Biochemist: How does a binder grip a site that mixes helices with loops, and greasy side chains with charges and exposed backbone? The target is a DUF3151 family protein from Actinomycetota, and the binder is a nanobody, numbered sequentially along its chain.

Target: MSDSRPVSLNPSGPPETVLPDAPAEARHALAQASQMPQEGRRQALAAVVAANPRWSDAWAELGTEGRDDVESYAAFRVGYHRGLDTLRANGWRGSGYVRWTHESNRGFLRSLAGLAAMARAIGEDDEAERCELFLRQCDPSWPPSDFTASVAVR

Starting nanobody: EVKLVESGGGLVQPGGSLRLSCAASGRSVSSLVVGWYRQTPGKQRDLVAGINYFGYTYYGDSVKGRFTISRDNTKNTVYLQMNSLKPEDTAVYYCAARRMGRGDRGDFDYWGQGTQVTVSS

A model of the two together, with the target as the first chain:
């Protein structure tokens, strides 16, 4: 049977979407750019984005290195929308789980989380609230321990 | 460049309260991970409390239940409310911050000048 089922019939709740993994070479390039010294890191991340403009993970990393809140906002906004495009291409129909436990989903979730934070930072409170609610709809266990642990590390 | 200025330290009796302020400039506190450290003479700095850019918090074991970290985006300031203060809380308290980013890059890049808290009868 050619499977054309865009929605999982999960008896425990809404359907779940798991995005495909990015190619190993793209993941390696992003990791290397992210580990560069602060001088040059943003430019290296921008190059990874330019090579992978539909990949939410790259946009999310670039967003963390914005020169001001608006630049970060813009990068997270793009990562979020590219992530929505990828989700729709993989059966997502506007709702359902997009869980952090799947590493392939993390670029989208990071972009959405960063967008929420930057919307708050520039005073766009209605958008920040929408993003925060959407995050919890995507992953009811939000936030992941990785985020809280990162605050605890010196 | 992020700049941090602490205030609110002082002398207080055991059982008393103080609120420390960390005023930030250069970036919104909503885009920073902010931590409070304290240091007594001759000792390493201890992480007391922290708040990340989503508003999630953590506390050191010795202060949990007594101290509360919070954030006011309108004033671009992070607070440390210190209740039920004990003589062992006496230290210089430092505000520290780093930009948002990957968790495995946990070093704090920006530090305030410090504010003295003395708990003494």
């Amino acid at each position: 049977m050619s499977d054309s089922r865009p929605v999982s019939l999960n008896p425990s709740g809404p359907p779940e979407t798991v995005l495909p993994d990015a190619p190993a070479e793209a993941r390696h390039a992003l990791a290397q750019a992210s580990q560069m010294p602060q001088e040059g890191r943003r430019q290296a991340l921008a190059a990874v984005v330019a090579a992978n403009p539909r990949w939410s993970d790259a946009w999310a990393e670039l967003g963390t290195e914005g020169r001001d809140d608006v630049e970060s906002y813009a990068a997270f906004r793009v990562g979020y929308h590219r992530g929505l495009d990828t989700l729709r291409a993989n059966g997502w129909r506007g709702s359902g789980y997009v869980r952090w436990t799947h590493e392939s989903n993390r670029g989208f979730l990071r972009s959405l989380a960063g967008l929420a934070a930057m919307a708050r930072a520039i005073g766009e409170d209605d958008e920040a609230e929408r993003c925060e609610l959407f995050l919890r709809q995507c992953d009811p266990s939000w936030p992941p321990s990785d985020f809280t642990a990162s605050v605890a590390v010196r | 460049e992020v700049k941090l200025v602490e205030s609110g330290g002082g002398l207080v009796q055991p059982g008393g309260s103080l609120r420390l302020s960390c005023a930030a400039s250069g970036r919104s506190v909503s885009s920073l991970v902010v931590g409070w450290y304290r240091q007594t003479p001759g000792k390493q700095r201890d992480l007391v409390a922290g708040i990340n850019y989503f508003g999630y918090t953590y506390y050191g074991d010795s202060v949990k239940g007594r101290f509360t970290i919070s954030r006011d985006n309108t004033k671009n300031t992070v607070y440390l409310q210190m209740n039920s203060l004990k003589p062992e809380d006496t230290a210089v308290y430092y505000c520290a911050a780093r930009r948002m980013g990957r968790g495995d890059r946990g070093d704090f890049d920006y530090w305030g000048q410090g504010t003295q808290v003395t708990v003494s009868s």

Structural biologist: It has to cover nonpolar surface while finding partners for any polar groups it buries. All the structures and binding outcomes we discuss are computed, not measured.

Biochemist: The first round changes S to L at position 30 in CDR1 and Y to T at position 56 in CDR2. S30 rests on target A121, and Y56 on target P143 and T148. What happens to binding?

Structural biologist: It is predicted to improve greatly, so this becomes the parent sequence. L30 meets target R120, while T56 hydrogen-bonds to the target's P144 backbone and lies against S145 and F147. A short hydroxyl side chain may suit that loop, though the two mutations aren't separated.

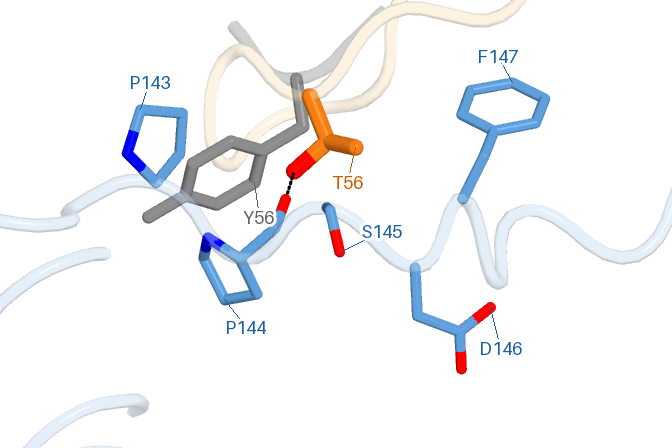
Y to T at position 56 beside target P143 to F147, the old binder overlaid on the new pose, with the old side chain gray, the new orange and the target blue. In every panel, a dashed line is a polar contact in that particular model; the text follows the consensus of the predictions, so the two can differ.

Biochemist: Do I to L at position 51 and T to V at position 56 reduce affinity? I51 grazes target F147, and T56 has that backbone bond.

Structural biologist: Yes, predicted affinity drops sharply. The binder shifts, with L51 brushing target V151 and V56 against target F147 and T148. Valine has threonine's shape without its hydroxyl, so the lost bond is a plausible contributor.

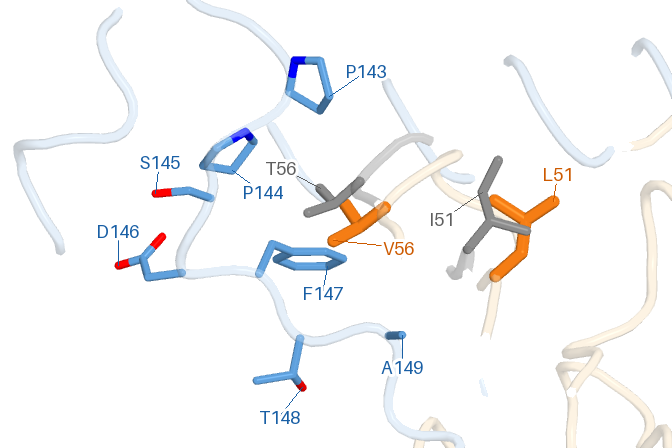
T to V at position 56 and I to L at position 51, with target P143 to A149.

Biochemist: Take T to Q at position 56 and Y to V at position 58, where both old residues touch target F147. Is affinity better than the parent sequence's?

Structural biologist: No, it is computed to be far poorer. Both still reach target F147, and Q56 touches target P144 without the hydrogen bond. Glutamine may be too long to make it, and valine offers less surface than tyrosine.

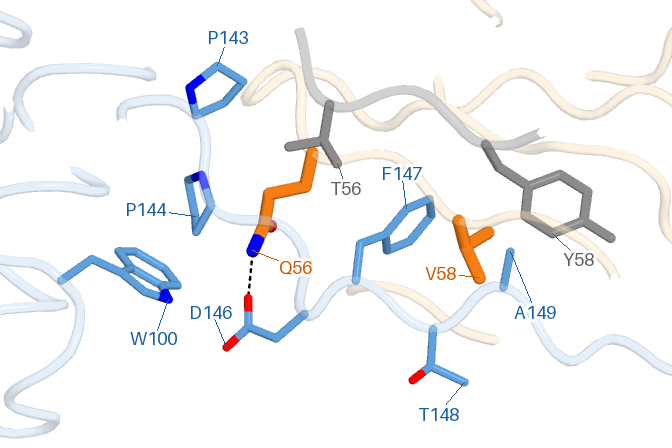
T to Q at position 56 and Y to V at position 58, near target P144 and F147.

Biochemist: In CDR2, N52 lies against target F147 and T57 skims it. Where does N to I at position 52 with T to I at position 57 land?

Structural biologist: Below the parent sequence in predicted binding. The binder sits differently, I57 meeting target P143 and F147 while I52 has no consistent partner. Losing the small polar amide may unsettle CDR2.

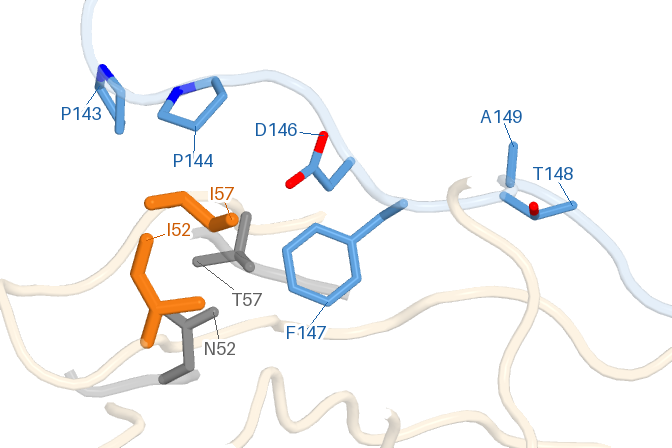
N to I at position 52 and T to I at position 57, near target P143 and F147.

Biochemist: Would you expect N to R at position 52 and T to G at position 56 to help? The old residues share target F147, and T56 bonds to target P144.

Structural biologist: No, they are expected to hinder engagement severely. No reliable binding arrangement emerges, so contacts can't explain it. Arginine might crowd the loop, and glycine has no hydroxyl to offer.

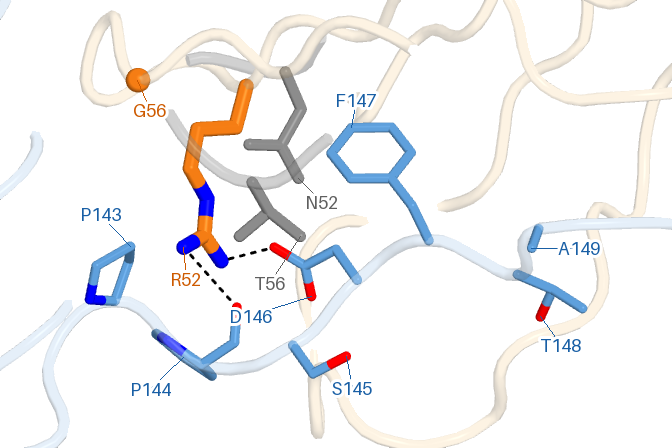
N to R at position 52 and T to G at position 56, with target P143 to A149.

Biochemist: Y53 lightly touches target T64, R110, G114 and A117, while M100 in CDR3 nestles against target T64, F76 and M118. Is Y to F at position 53 with M to A at position 100 favourable?

Structural biologist: No, strongly unfavourable in the prediction. The binder shifts, F53 settles on target G114 and A117, and A100 makes a backbone hydrogen bond to target T64. Alanine probably cannot fill the nonpolar patch methionine covers, and T56 also loses its bond.

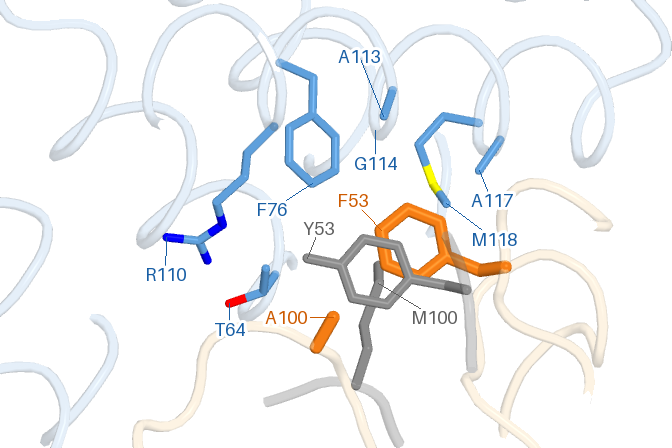
M to A at position 100 and Y to F at position 53, near target T64, F76, A117 and M118.

Biochemist: What happens with T to F at position 56 and R to K at position 102? T56 holds the target's P144 backbone, and R102 only brushes target S34, R41 and E65.

Structural biologist: Modelled binding deteriorates greatly. K102 stays marginal, while F56 spreads over target W100, W142, P143, P144 and F147. The binder's F54 loses target W100, W142 and P144, so the two rings seem to compete for one surface.

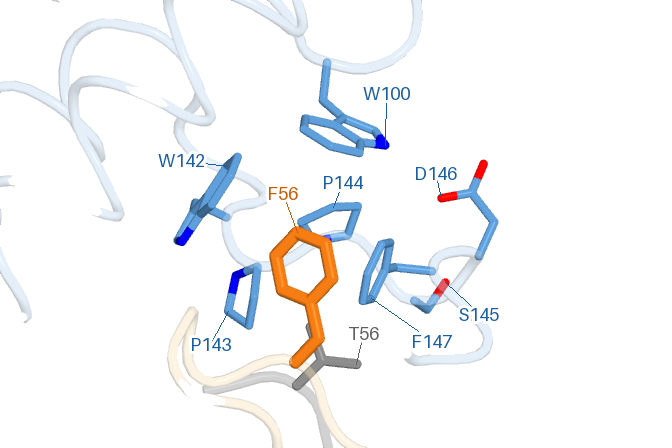
T to F at position 56, with target W100 and W142 to F147.

Biochemist: Do N to R at position 52 and R to I at position 98 reduce affinity? N52 contacts target F147, and R98 in CDR3 grazes target A149 to V151.

Structural biologist: Yes, the predicted loss is large, with no dependable pose to interpret. Both variants carrying R52 behave this way, which hints at too little room there.

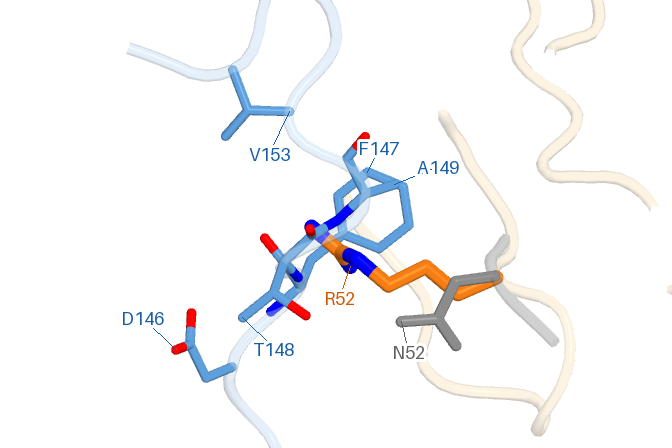
N to R at position 52, overlaid on the earlier design's pose, near target D146 to A149.

Biochemist: L30 leans on target R120, and D104 in CDR3 skims target Q38 and R41. Does L to S at position 30 with D to S at position 104 give better affinity?

Structural biologist: Yes, better predicted affinity, and this becomes the parent sequence. S30 hydrogen-bonds to the backbone of target A117 and A121, S104 brushes target V153 and R154, and the binder's Y53 gains contact with target A117 and S150. Serine may suit that helix's backbone, but removing the charge could matter too.

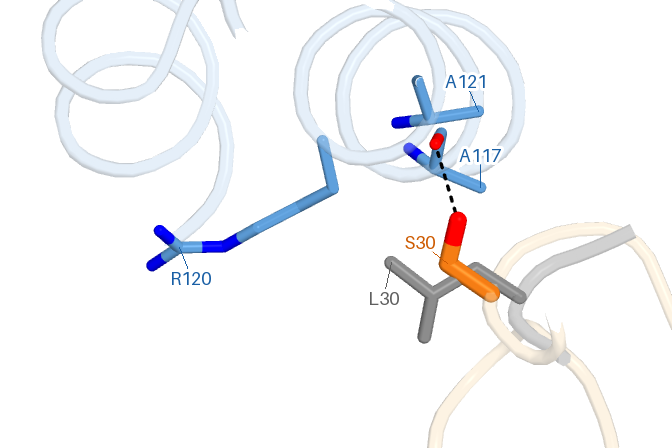
L to S at position 30, with target A117, R120 and A121.

Biochemist: Where does G to F at position 50 with I to R at position 51 land? Both old CDR2 residues only just reach target F147.

Structural biologist: Far below the parent sequence in the prediction. The binder can't be placed with confidence, so it is only a guess that the added bulk distorts CDR2.

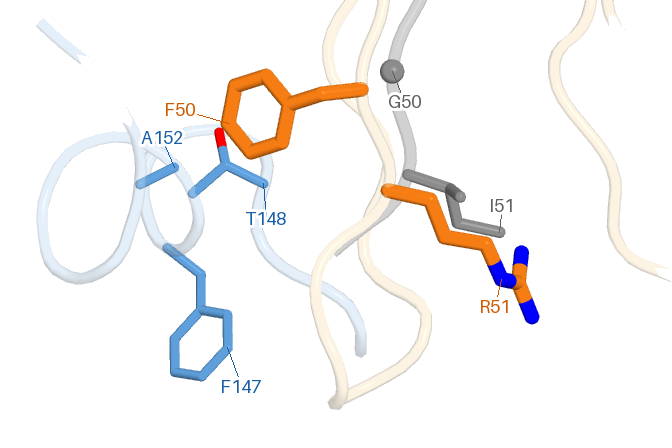
G to F at position 50 and I to R at position 51, with target F147, T148 and A152.

Biochemist: Should S to E at position 31 and S to D at position 104 help? S31 in CDR1 sits on target M118, and S104 skims target V153 and R154.

Structural biologist: No, they are expected to hinder binding badly. In a different pose, E31 has no stable contact, while D104 forms a salt bridge with target R42 and touches R67. Position 31 may be too confined for glutamate.

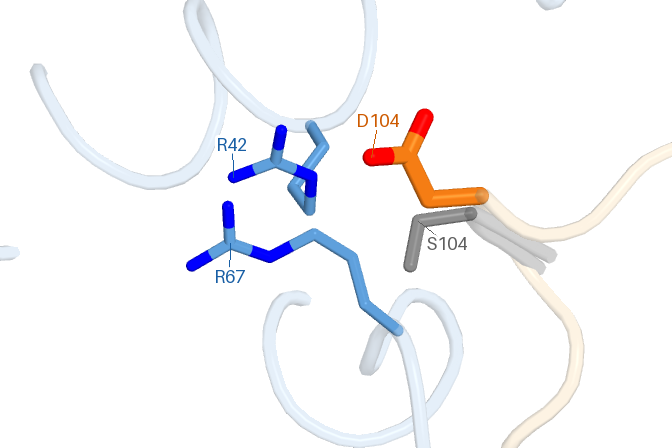
S to D at position 104 near target R42 and R67, the old binder overlaid on the new pose.

Biochemist: Is T to W at position 57 with G to L at position 103 favourable? T57 grazes target F147, and G103 target V151.

Structural biologist: No, it is predicted to be very unfavourable. W57 still only grazes that ring, and L103 finds no lasting partner. The binder shifts, and its S28, S31 and V33 lose contacts, so the bulk may disturb its seating.

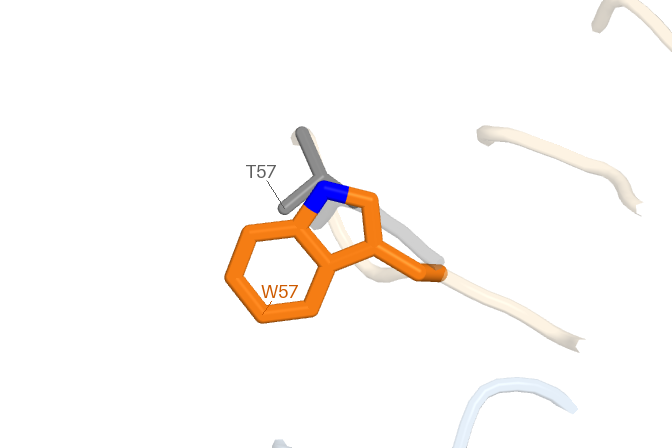
T to W at position 57, with no target residue close enough to draw.

Biochemist: What happens with T to V at position 56 and M to S at position 100? T56 bonds to target P144, and M100 covers target T64, F76 and M118.

Structural biologist: Computed binding deteriorates steeply. In a shifted pose, V56 touches target P143, F147 and T148 without the bond, and S100 scarcely reaches target T64. A polar anchor and a nonpolar one are probably lost together.

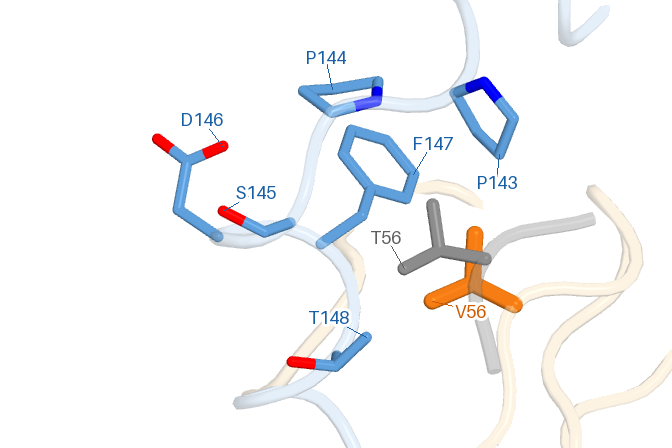
T to V at position 56, with target P143 to T148.

Biochemist: Do S to K at position 31 and R to L at position 105 reduce affinity? S31 touches target M118, while R105 in CDR3 has no regular partner.

Structural biologist: Yes, predicted affinity falls a long way. K31 keeps that contact, pairs with target D69, and hydrogen-bonds to target S72 and the G66 and D68 backbone. L105 meets target S145 to F147. These attractive contacts belong to a different pose, which may fit worse overall.

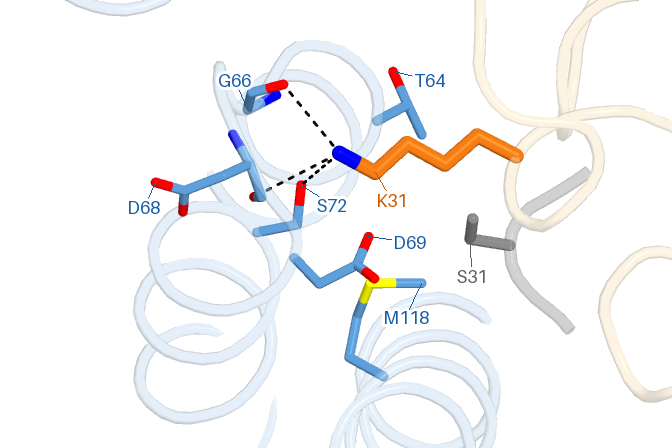
S to K at position 31, near target G66, D68, D69, S72 and M118.

Biochemist: I51 skims target F147, and R102 now bonds to the backbone of target S34 and V153 and lies along R41. Does I to M at position 51 with R to T at position 102 improve affinity?

Structural biologist: No, modelled affinity is much poorer. The binder docks differently, M51 just reaching target S150, and T102 target G66 and R67. Threonine is presumably too short to span the groups arginine links.

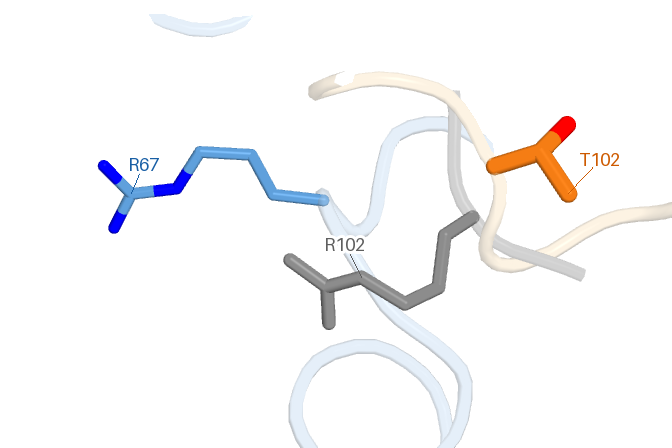
R to T at position 102 near target R67, the old binder overlaid on the new pose.

Biochemist: Where does Y to F at position 53 with T to F at position 56 land? Y53 touches target A117 and bonds to the target's S150 backbone, as T56 does to P144.

Structural biologist: Far below the parent sequence, by prediction. The binder shifts, with F53 against target T64, F76, G114 and A117. F56 again takes target W100 and P144 from the binder's F54. That competition and the missing hydroxyls may both contribute.

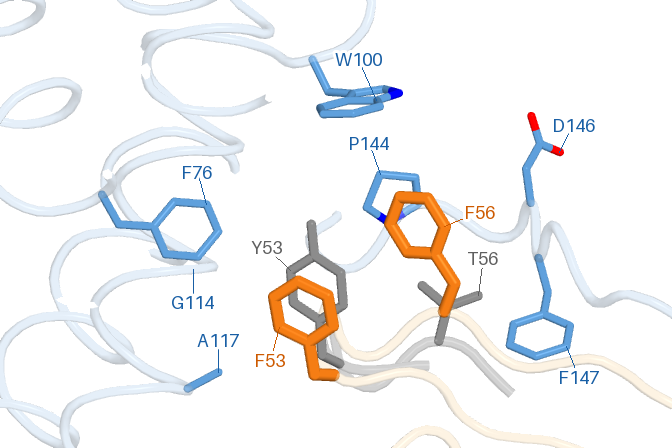
T to F at position 56 and Y to F at position 53, near target F76, W100, A117 and P144.

Biochemist: Would S to R at position 31 and Y to F at position 58 help? S31 rests on target M118, and Y58 on target F147.

Structural biologist: No, they are expected to hinder engagement greatly. R31 bonds to the target's G66 backbone and pairs with D69, but the binder shifts, its R27 loses that same salt bridge, and F58 has no steady contact. The new charge seems merely to displace an existing partner.

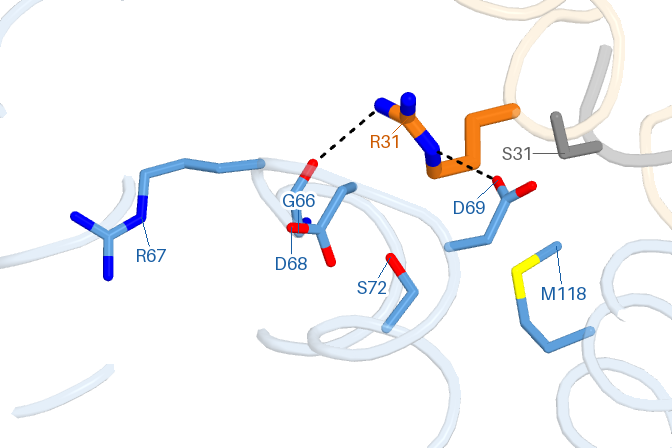
S to R at position 31, near target G66 to D69 and M118.

Biochemist: Which design comes out best overall?

Structural biologist: The parent sequence from round nine, predicted to bind far better than the start. Its net mutations are Y to T at position 56 and D to S at position 104.

Its sequence: EVKLVESGGGLVQPGGSLRLSCAASGRSVSSLVVGWYRQTPGKQRDLVAGINYFGTTYYGDSVKGRFTISRDNTKNTVYLQMNSLKPEDTAVYYCAARRMGRGSRGDFDYWGQGTQVTVSS

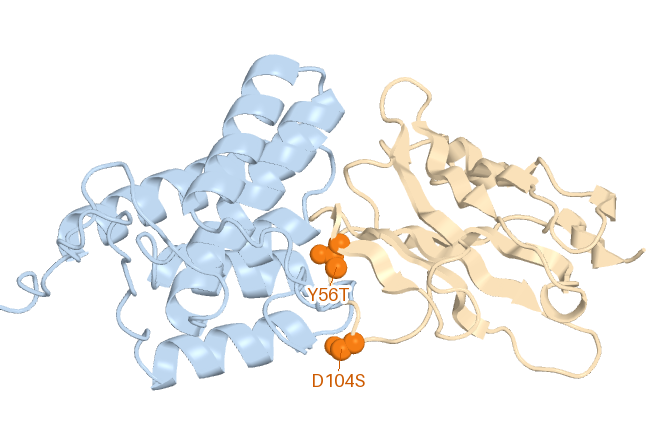
The final complex, target pale blue and binder pale orange, with side chains that differ from the start as orange spheres.

Biochemist: So what does this target want from a binder?

Structural biologist: The predictions favor hydrogen bonds to its backbone around well-fitted nonpolar contacts. In CDR2, compact polar N52 and T56 and the tyrosine at 53 bond to target F147, P144 and S150 respectively. Aromatic F54 covers target W100 and W142, and Y58 meets target F147. In CDR1, they favor serines at 30 and 31 against the helix, with R27 pairing with target D69. In CDR3, long nonpolar M100 covers target T64, F76 and M118, while R99 and R102 reach target backbone.

They disfavor long charged residues at 31, bulk at 50 to 52 or 57, valine or a competing ring at 56, and shortening 100 or 102. Since the mutations come in pairs, each preference is an inference. Throughout, judge a new contact by what it displaces.